Reading a minibinder's interface with an ABM domain protein

The target is an ABM domain-containing protein from Burkholderiales, and the sequence used may be just one domain of it. Its binding site combines helical surface with neighbouring loops.

Target sequence: MRVRSLLSLRVHPGQREAAAQAFARRRVLEECAEAIPGFLGGELMLSQDDPDLMYVSALWDGEASYRQWLASPVRAAQGPHLAIFLAQAPSSTLLEMAHSCNAPP

The starting design is a helical minibinder of 82 residues: PSEGEQERLRREMLAAAERMFEEIARLSEERGLSDERFETALNVGIPTLAESIGPKTERAKRMLREVVRRVLAAVREEWRRR

Computed backbone of the complex, before any changes:
Amino acid sequence: MRVRSLLSLRVHPGQREAAAQAFARRRVLEECAEAIPGFLGGELMLSQDDPDLMYVSALWDGEASYRQWLASPVRAAQGPHLAIFLAQAPSSTLLEMAHSCNAPP
Amino acid sequence: PSEGEQERLRREMLAAAERMFEEIARLSEERGLSDERFETALNVGIPTLAESIGPKTERAKRMLREVVRRVLAAVREEWRRR
């Protein structure tokens, strides 16, 4: 059963653009895709309501693939490159897909 | 876990903590971060390290937090000498 992870990242004031650039330059999502076969895709998203908040959404083919990522040395190596921008520890949640609908073609 | 597995996990956590602190320190110096920002960055890294090493019990998590606390204290002491 597919699951979605949602990671909440609060950055230091004024640092969000730099944090987003560092995330992209470090290829965080791309390295995840390379390391974890069950990674189905993800996005880094900037809150429209809070200038210091951004989110990472990722879709997984199952909870086991997400846990494989959490334990991955690849993820551990990326950590410092984000940690220097964060004002507090990230919070995350894993979500079951209860319903979905795509817009008609 | 056995005593041997606990000791192996402790050594792995210490080695991973050292690598994390070295990289955060390098990035912090490169960007000229304040001591406060540097400490915040270290404290942010602890949950990621715990998830990567995989301690699954509260005991193992407390052990990891203790290791990180000791390293942070040592870093603070080193900065005081400068």
């Amino acid at each position: 059963m597919r699951v979605r992870s949602l990671l909440s990242l609060r950055v230091h004031p004024g640092q969000r653009e730099a944090a987003a650039q560092a995330f992209a330059r470090r290829r965080v999502l791309e390295e995840c895709a390379e390391a974890i076969p069950g990674f189905l895709g993800g996005e880094l998203m900037l809150s429209q309501d809070d200038p210091d908040l951004m989110y990472v959404s990722a879709l997984w083919d199952g909870e086991a693939s997400y846990r494989q990522w959490l334990a991955s040395p690849v993820r551990a190596a990326q950590g410092p490159h984000l940690a220097i921008f964060l004002a507090q520890a990230p919070s995350s949640t894993l979500l079951e897909m209860a319903h979905s609908c795509n817009a008609p073609p | 876990p056995s005593e041997g597995e606990q000791e192996r996990l402790r050594r792995e956590m210490l080695a991973a903590a050292e690598r994390m602190f070295e990289e955060i320190a390098r990035l912090s110096e490169e960007r000229g971060l304040s001591d406060e920002r540097f400490e915040t960055a270290l404290n942010v890294g602890i949950p990621t390290l715990a998830e990567s090493i995989g301690p699954k019990t509260e005991r193992a998590k407390r052990m990891l937090r203790e290791v990180v606390r000791r390293v942070l204290a040592a870093v603070r002491e080193e900065w005081r000498r400068r």

On the target, the site runs mainly from Leu70 to Pro90, with His12 and Gln15 alongside. All structures here are computed, and each swap's effect is inferred from how a model rates the interface, with nothing measured. Every swap is in the binder. Each mutant is built on and compared with the reference, the best design so far, which begins as the starting design.

What does S52H do? Ser52, on the binder's second helix, only grazes the target's Leu70, Ala71, Ser72 and Ala76.

Prediction: The mutant scores far below the reference, and the model cannot place it reliably. Histidine is much bigger than serine and may be hard to accommodate in this version of the binder.

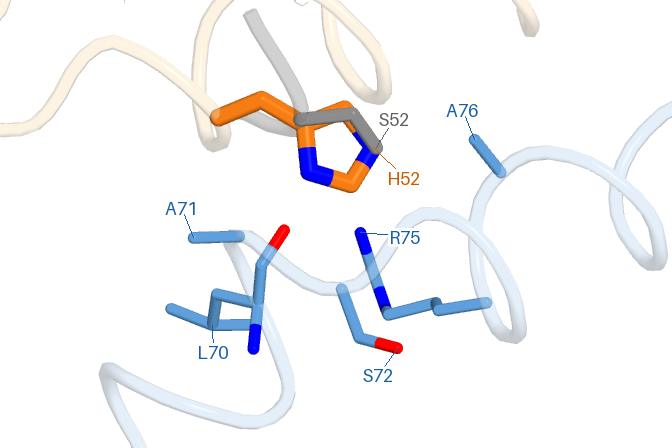
S52H is shown near the target's Leu70, Ala71, Ser72 and Ala76, with the old side chain gray, the new one orange and target residues blue. Dashes in these pictures mark polar contacts in a single prediction; the text goes by what most predictions agree on, which may be fewer bonds.

How do R37F and A41Y fare together? On the second helix, Arg37 lies against the target's His12 and hydrogen-bonds to it and to the backbone of Ile84. The binder's Ala41 rests on the target's Ala83 and Ile84.

Prediction: The modelled interaction gets much weaker, with no dependable binding position. Phenylalanine cannot make arginine's hydrogen bonds, and tyrosine may crowd a spot that fits alanine. Either could be responsible.

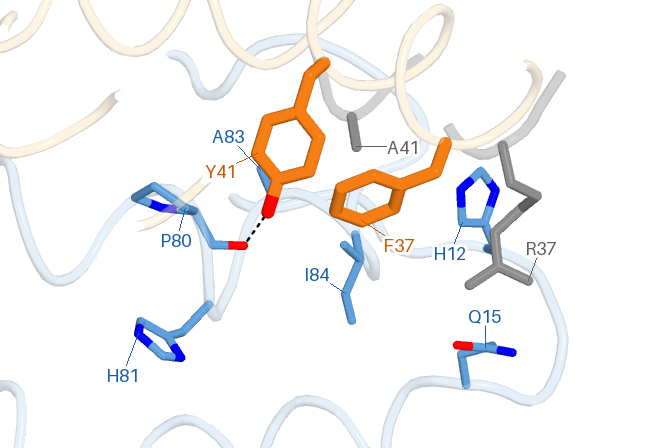
R37F and A41Y are shown with the target's His12, Ala83 and Ile84.

What happens with E51Y? Glu51, on the second helix, forms a salt bridge with the target's Arg75.

Prediction: The mutant ranks about level with the reference. Tyr51 leans on the target's Leu70, and the binder's Met20 picks up the target's Pro80. Added nonpolar contact may offset the lost charge pair. The swap is not kept.

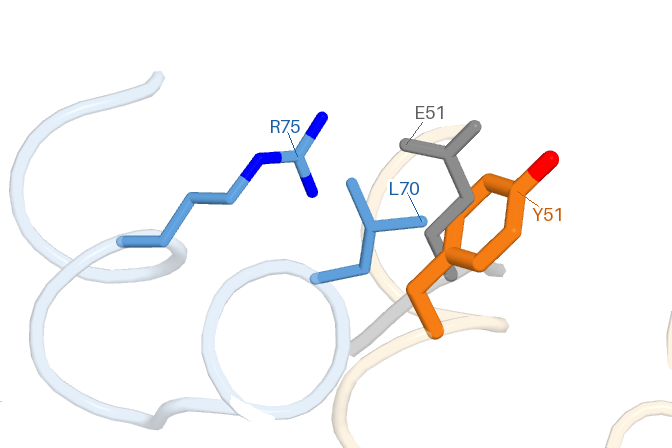
E51Y is shown beside the target's Leu70 and Arg75.

What is the effect of L27T? Leu27, on the first helix, nestles against the target's Pro80, His81 and Ile84.

Prediction: Predicted affinity decreases sharply, and the arrangement of the complex becomes uncertain. Threonine is shorter and more polar, so it probably cannot cover this largely nonpolar patch.

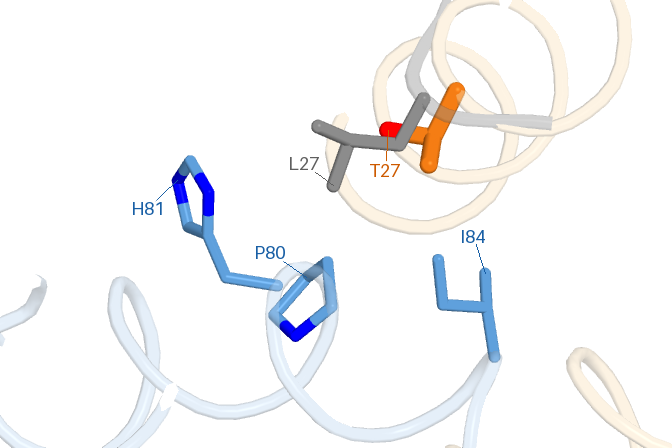
L27T is shown facing the target's Pro80, His81 and Ile84.

How does E51K compare? It reverses the charge of the binder's Glu51, which pairs with the target's Arg75.

Prediction: This mutant ranks far lower and has no trustworthy docked structure. Lysine likely turns an attraction to that arginine into a repulsion.

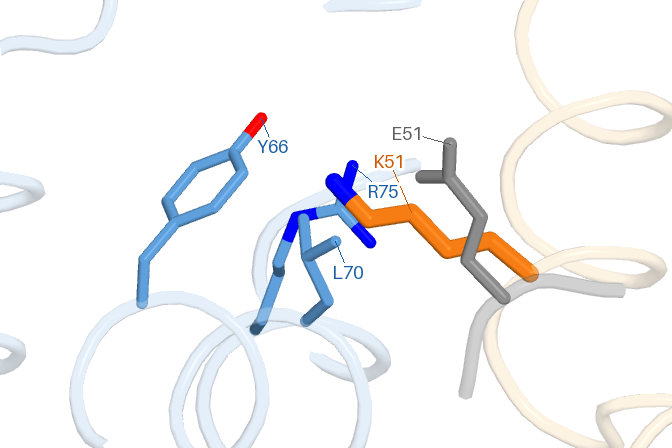
E51K, overlaid on the earlier design's pose, is shown with the target's Tyr66, Leu70 and Arg75.

What comes of pairing L33Y with S52F? Leu33, in the loop between the first two helices, touches the target's Ile84. The binder's Ser52 skims the target's Leu70 to Ser72 and Ala76.

Prediction: The pair scores far below the reference, and no clear binding mode emerges. Either ring could be too bulky for its surroundings, but their effects cannot be separated.

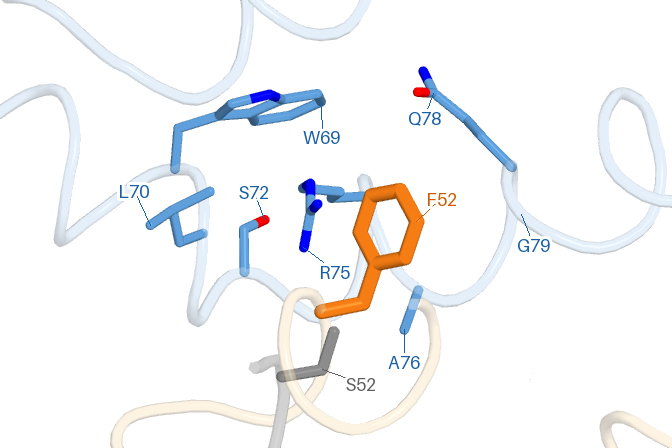
S52F, overlaid on the earlier design's pose, is shown near the target's Leu70, Ser72 and Ala76.

What does L33M do? The binder's Leu33, lying against the target's Ile84, becomes methionine.

Prediction: Predicted affinity is essentially unchanged. Met33 keeps that contact, and the binder's Met20 reaches the target's Pro80. A flexible nonpolar chain of similar size seems to do the same job. Leucine stays.

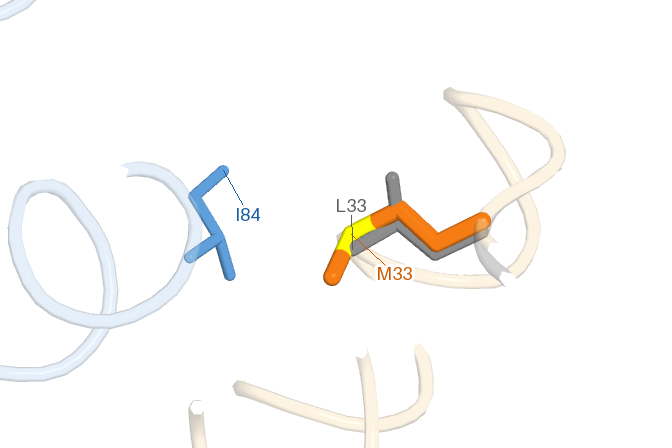
L33M is shown next to the target's Ile84.

How do R37Y and E51L fare together? The binder's Arg37 hydrogen-bonds to the target's His12 and Ile84 backbone, while its Glu51 pairs with the target's Arg75.

Prediction: The modelled interaction weakens greatly, and the binder's placement is unreliable. Polar links are removed at both ends of the second helix's contact surface, and either loss may matter.

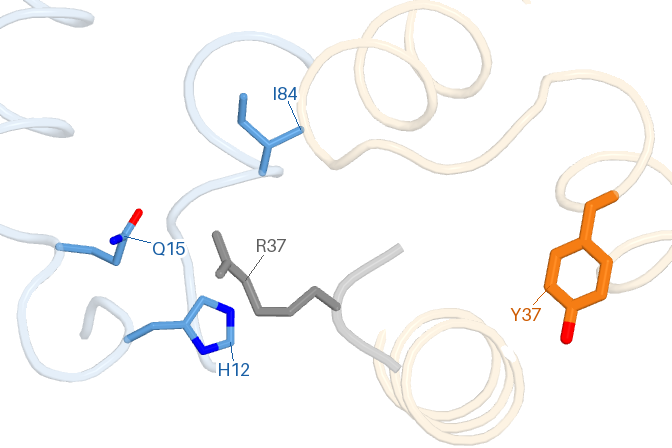
R37Y, overlaid on the earlier design's pose, is shown with the target's His12, Gln15 and Ile84.

What happens with E51V? A small, branched, nonpolar residue replaces the glutamate that bridges to the target's Arg75.

Prediction: The mutant ranks lower, without a well-defined complex. Valine gives up the charge and is probably too short to compensate by packing as tyrosine does.

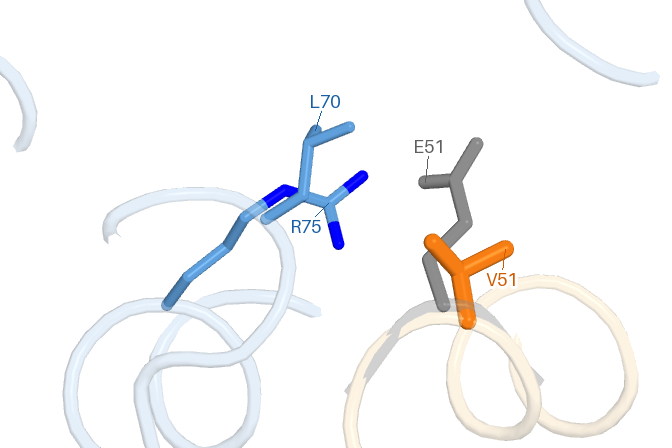
E51V is shown beside the target's Leu70 and Arg75.

What is the effect of R37M? Methionine is long and flexible like the binder's Arg37, which contacts the target's His12 and the Ile84 backbone, but it is uncharged.

Prediction: Predicted affinity decreases, and the model is unsure where the binder sits. Length alone appears insufficient without arginine's polar tip.

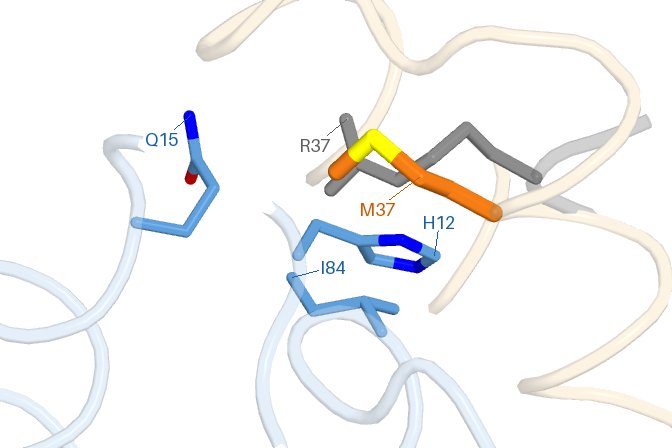
R37M is shown with the target's His12, Gln15 and Ile84.

How does R37L compare? Leucine takes the place of the same arginine, with its hydrogen bonds to the target's His12 and Ile84.

Prediction: The mutant scores far below the reference, again with no settled pose. Leucine lacks both reach and hydrogen-bond donors, which may explain a steeper fall than with methionine.

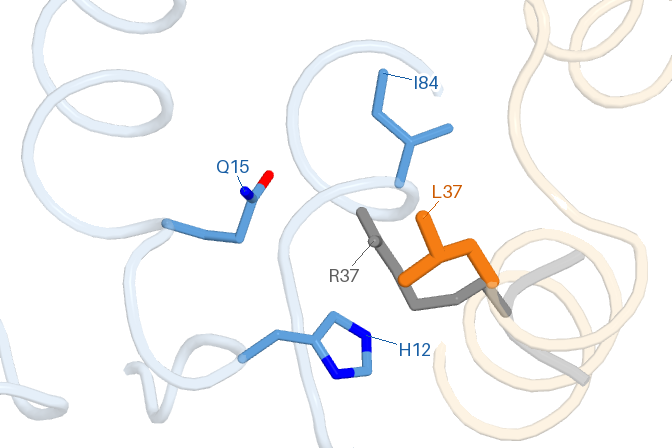
R37L, overlaid on the earlier design's pose, is shown with the target's His12, Gln15 and Ile84.

What does R26K do? Arg26, on the first helix, just brushes the target's His81.

Prediction: The ranking hardly moves. Lys26 has no lasting target contact. Elsewhere, the binder's Met20 meets the target's Pro80 and its Ser52 hydrogen-bonds to the target's Leu70 backbone, while its Ala41 leaves the target's Ala83. Keeping the charge at a peripheral position seems to matter little, and the swap is not adopted.

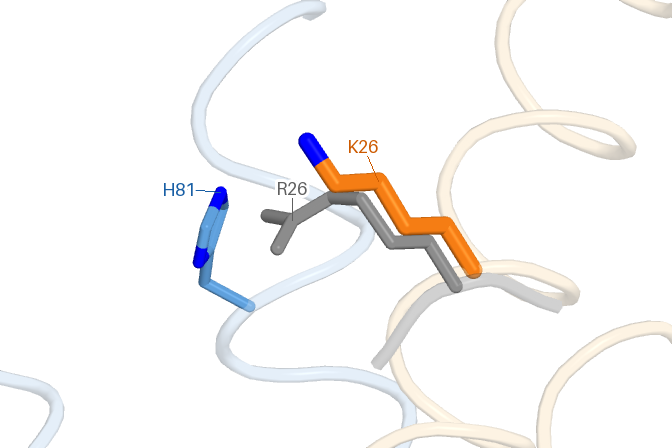
R26K is shown near the target's His81.

What happens with E22R? Glu22, also on the first helix, makes no persistent contact with the target.

Prediction: The mutant ranks higher and becomes the reference. Arg22 makes no persistent contact either, so the contacts do not explain the gain.

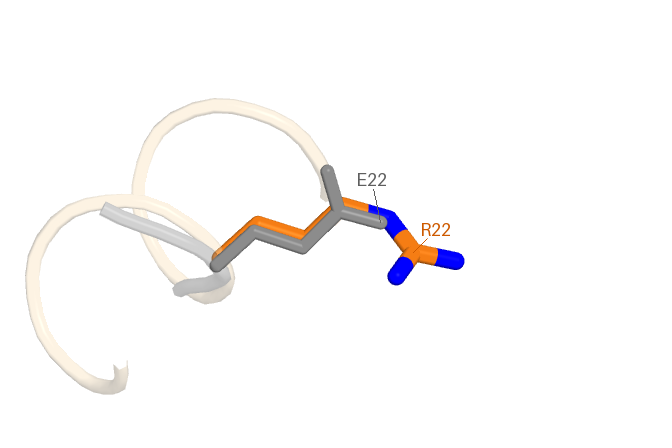
E22R is shown with no target residue close enough to draw.

What is the effect of E51D, with Arg22 in place? In this reference, the binder's Glu51 only grazes the target's Leu70, Ala71 and Arg75.

Prediction: Predicted affinity increases, and the swap is carried forward. Asp51 forms a salt bridge with the target's Arg75 and rests on Leu70, while the binder's Thr48 also meets that arginine. The shorter acid may hold its charge in a better position.

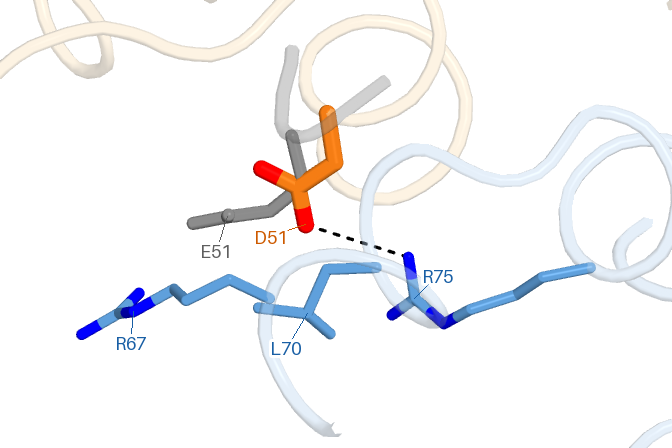
E51D is shown with the target's Arg67, Leu70 and Arg75.

How do S52H and L64F fare together? The binder's Ser52 lightly touches the target's Leu70, Ala71, Ser72 and Ala76. Its Leu64, on the third helix, has no regular target contact.

Prediction: The modelled interaction gets much stronger, and both swaps join the reference. His52 hydrogen-bonds to the backbone of the target's Ala71 and lies against Pro73 and Ala76, while the binder's Phe64 stays clear of the target. The binder's Met20 gains the target's Ala76 and Pro80, and its Arg31 gains the target's Ile84. Hydrogen bonds from the binder's Glu23 and Arg37 to the target's His81 and His12, respectively, disappear, as does the contact of the binder's Val44 with the target's Ala89.

S52H alone scores far below the starting design, so its effect evidently depends on context. The binder's Phe64, Asp51 or Arg22 may help the histidine fit, but no mutant isolates the cause.

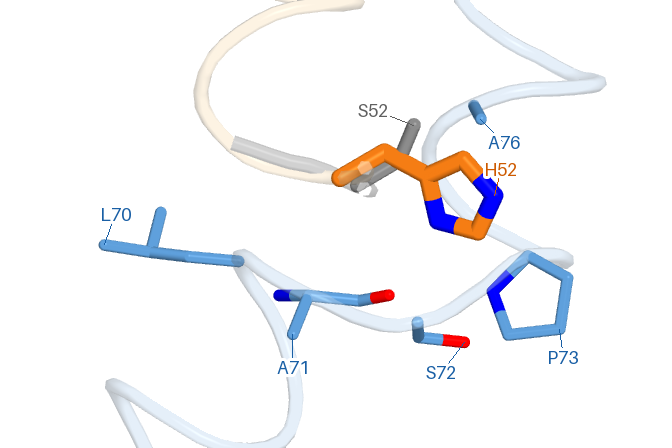
S52H is shown with the target's Leu70, Ala71, Ser72, Pro73 and Ala76.

What comes of pairing V44W with H52L? Val44, on the second helix, touches the target's Ala83, Leu86 and Gln88. The binder's His52 hydrogen-bonds to the target's Ala71 backbone and meets Pro73 and Ala76.

Prediction: The mutant scores below the reference. Leu52 keeps the packing but loses the hydrogen bond. Trp44 trades the target's Ala83 for Ala89 and hydrogen-bonds to the Leu86 backbone. The binder's Arg31 gains a hydrogen bond to the target's Gln15, and its Thr40 leaves the target's Ala87. The missing histidine bond or tryptophan's bulk could each outweigh the gains.

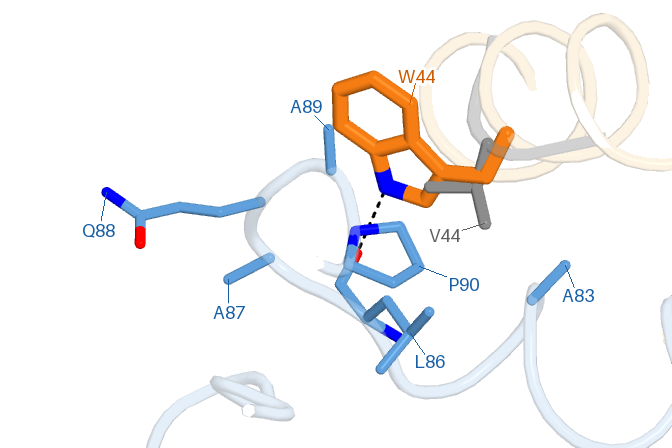
V44W is shown with the target's Ala83 and Leu86 to Pro90.

What does D51N do? The binder's Asp51 rests on the target's Leu70 and pairs with Arg75.

Prediction: Predicted affinity decreases steeply. Asn51 only skims the target's Leu70, Ala71 and Arg75. Because asparagine has nearly the same shape, the lost negative charge is the likely cause.

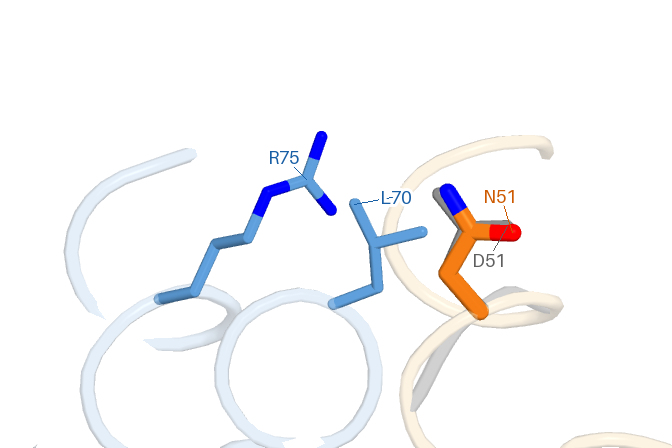
D51N is shown beside the target's Leu70 and Arg75.

How do E23Y and L27M fare together? On the first helix, Glu23 touches the target's Pro80, and Leu27 spans the target's Pro80, His81 and Ile84.

Prediction: The mutant ranks far lower. Tyr23 lies against the target's Pro80 and His81 and hydrogen-bonds to the latter, but Met27 retains only the target's Ile84. Poorer coverage at binder position 27 would agree with L27T, though the tyrosine may share the blame.

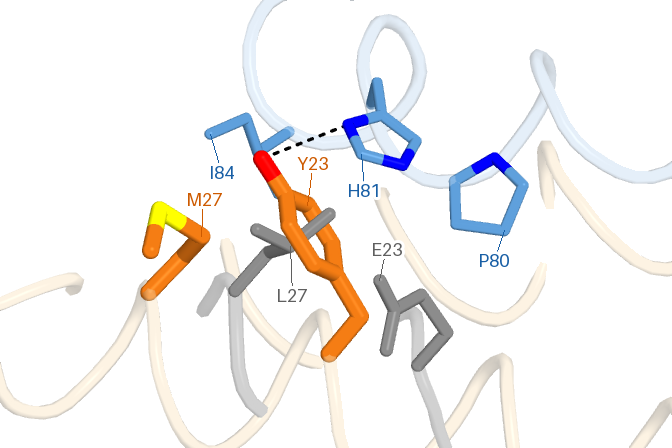
E23Y and L27M are shown facing the target's Pro80, His81 and Ile84.

The best design carries E22R, E51D, S52H and L64F. It ranks far above the start, and its interface is predicted with confidence.

Final sequence: PSEGEQERLRREMLAAAERMFREIARLSEERGLSDERFETALNVGIPTLADHIGPKTERAKRMFREVVRRVLAAVREEWRRR

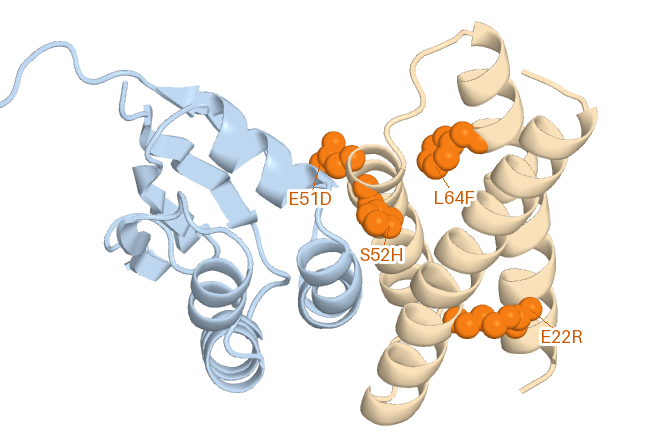
The whole final complex is shown with the target pale blue, the binder pale orange and side chains that differ from the start as orange spheres.

What does this target want from a binder? The predictions favor close, mostly nonpolar packing over the target's Pro80, His81, Ala83 and Ile84. The binder's Leu27 is central, supported by Met20, Glu23, Ile24, Arg31, Ala41 and a leucine or methionine at 33. Its Thr40 and Val44 cover the adjoining target loop.

At one end, they favor arginine at binder position 37, against the target's His12, although its early hydrogen bonds are absent from the final model. At the other, they favor aspartate at 51, facing the target's Arg75, and histidine at 52, reaching the target's Ala71 backbone. That histidine succeeds only alongside the binder's Arg22, Asp51 and Phe64, so these are best kept together.

The predictions argue against threonine at binder position 27, nonpolar replacements at 37, and lysine, valine or asparagine at 51. Large aromatic residues at 23, 33, 41 or 44, and phenylalanine at 52, also call for caution, though each is tested only with a second swap.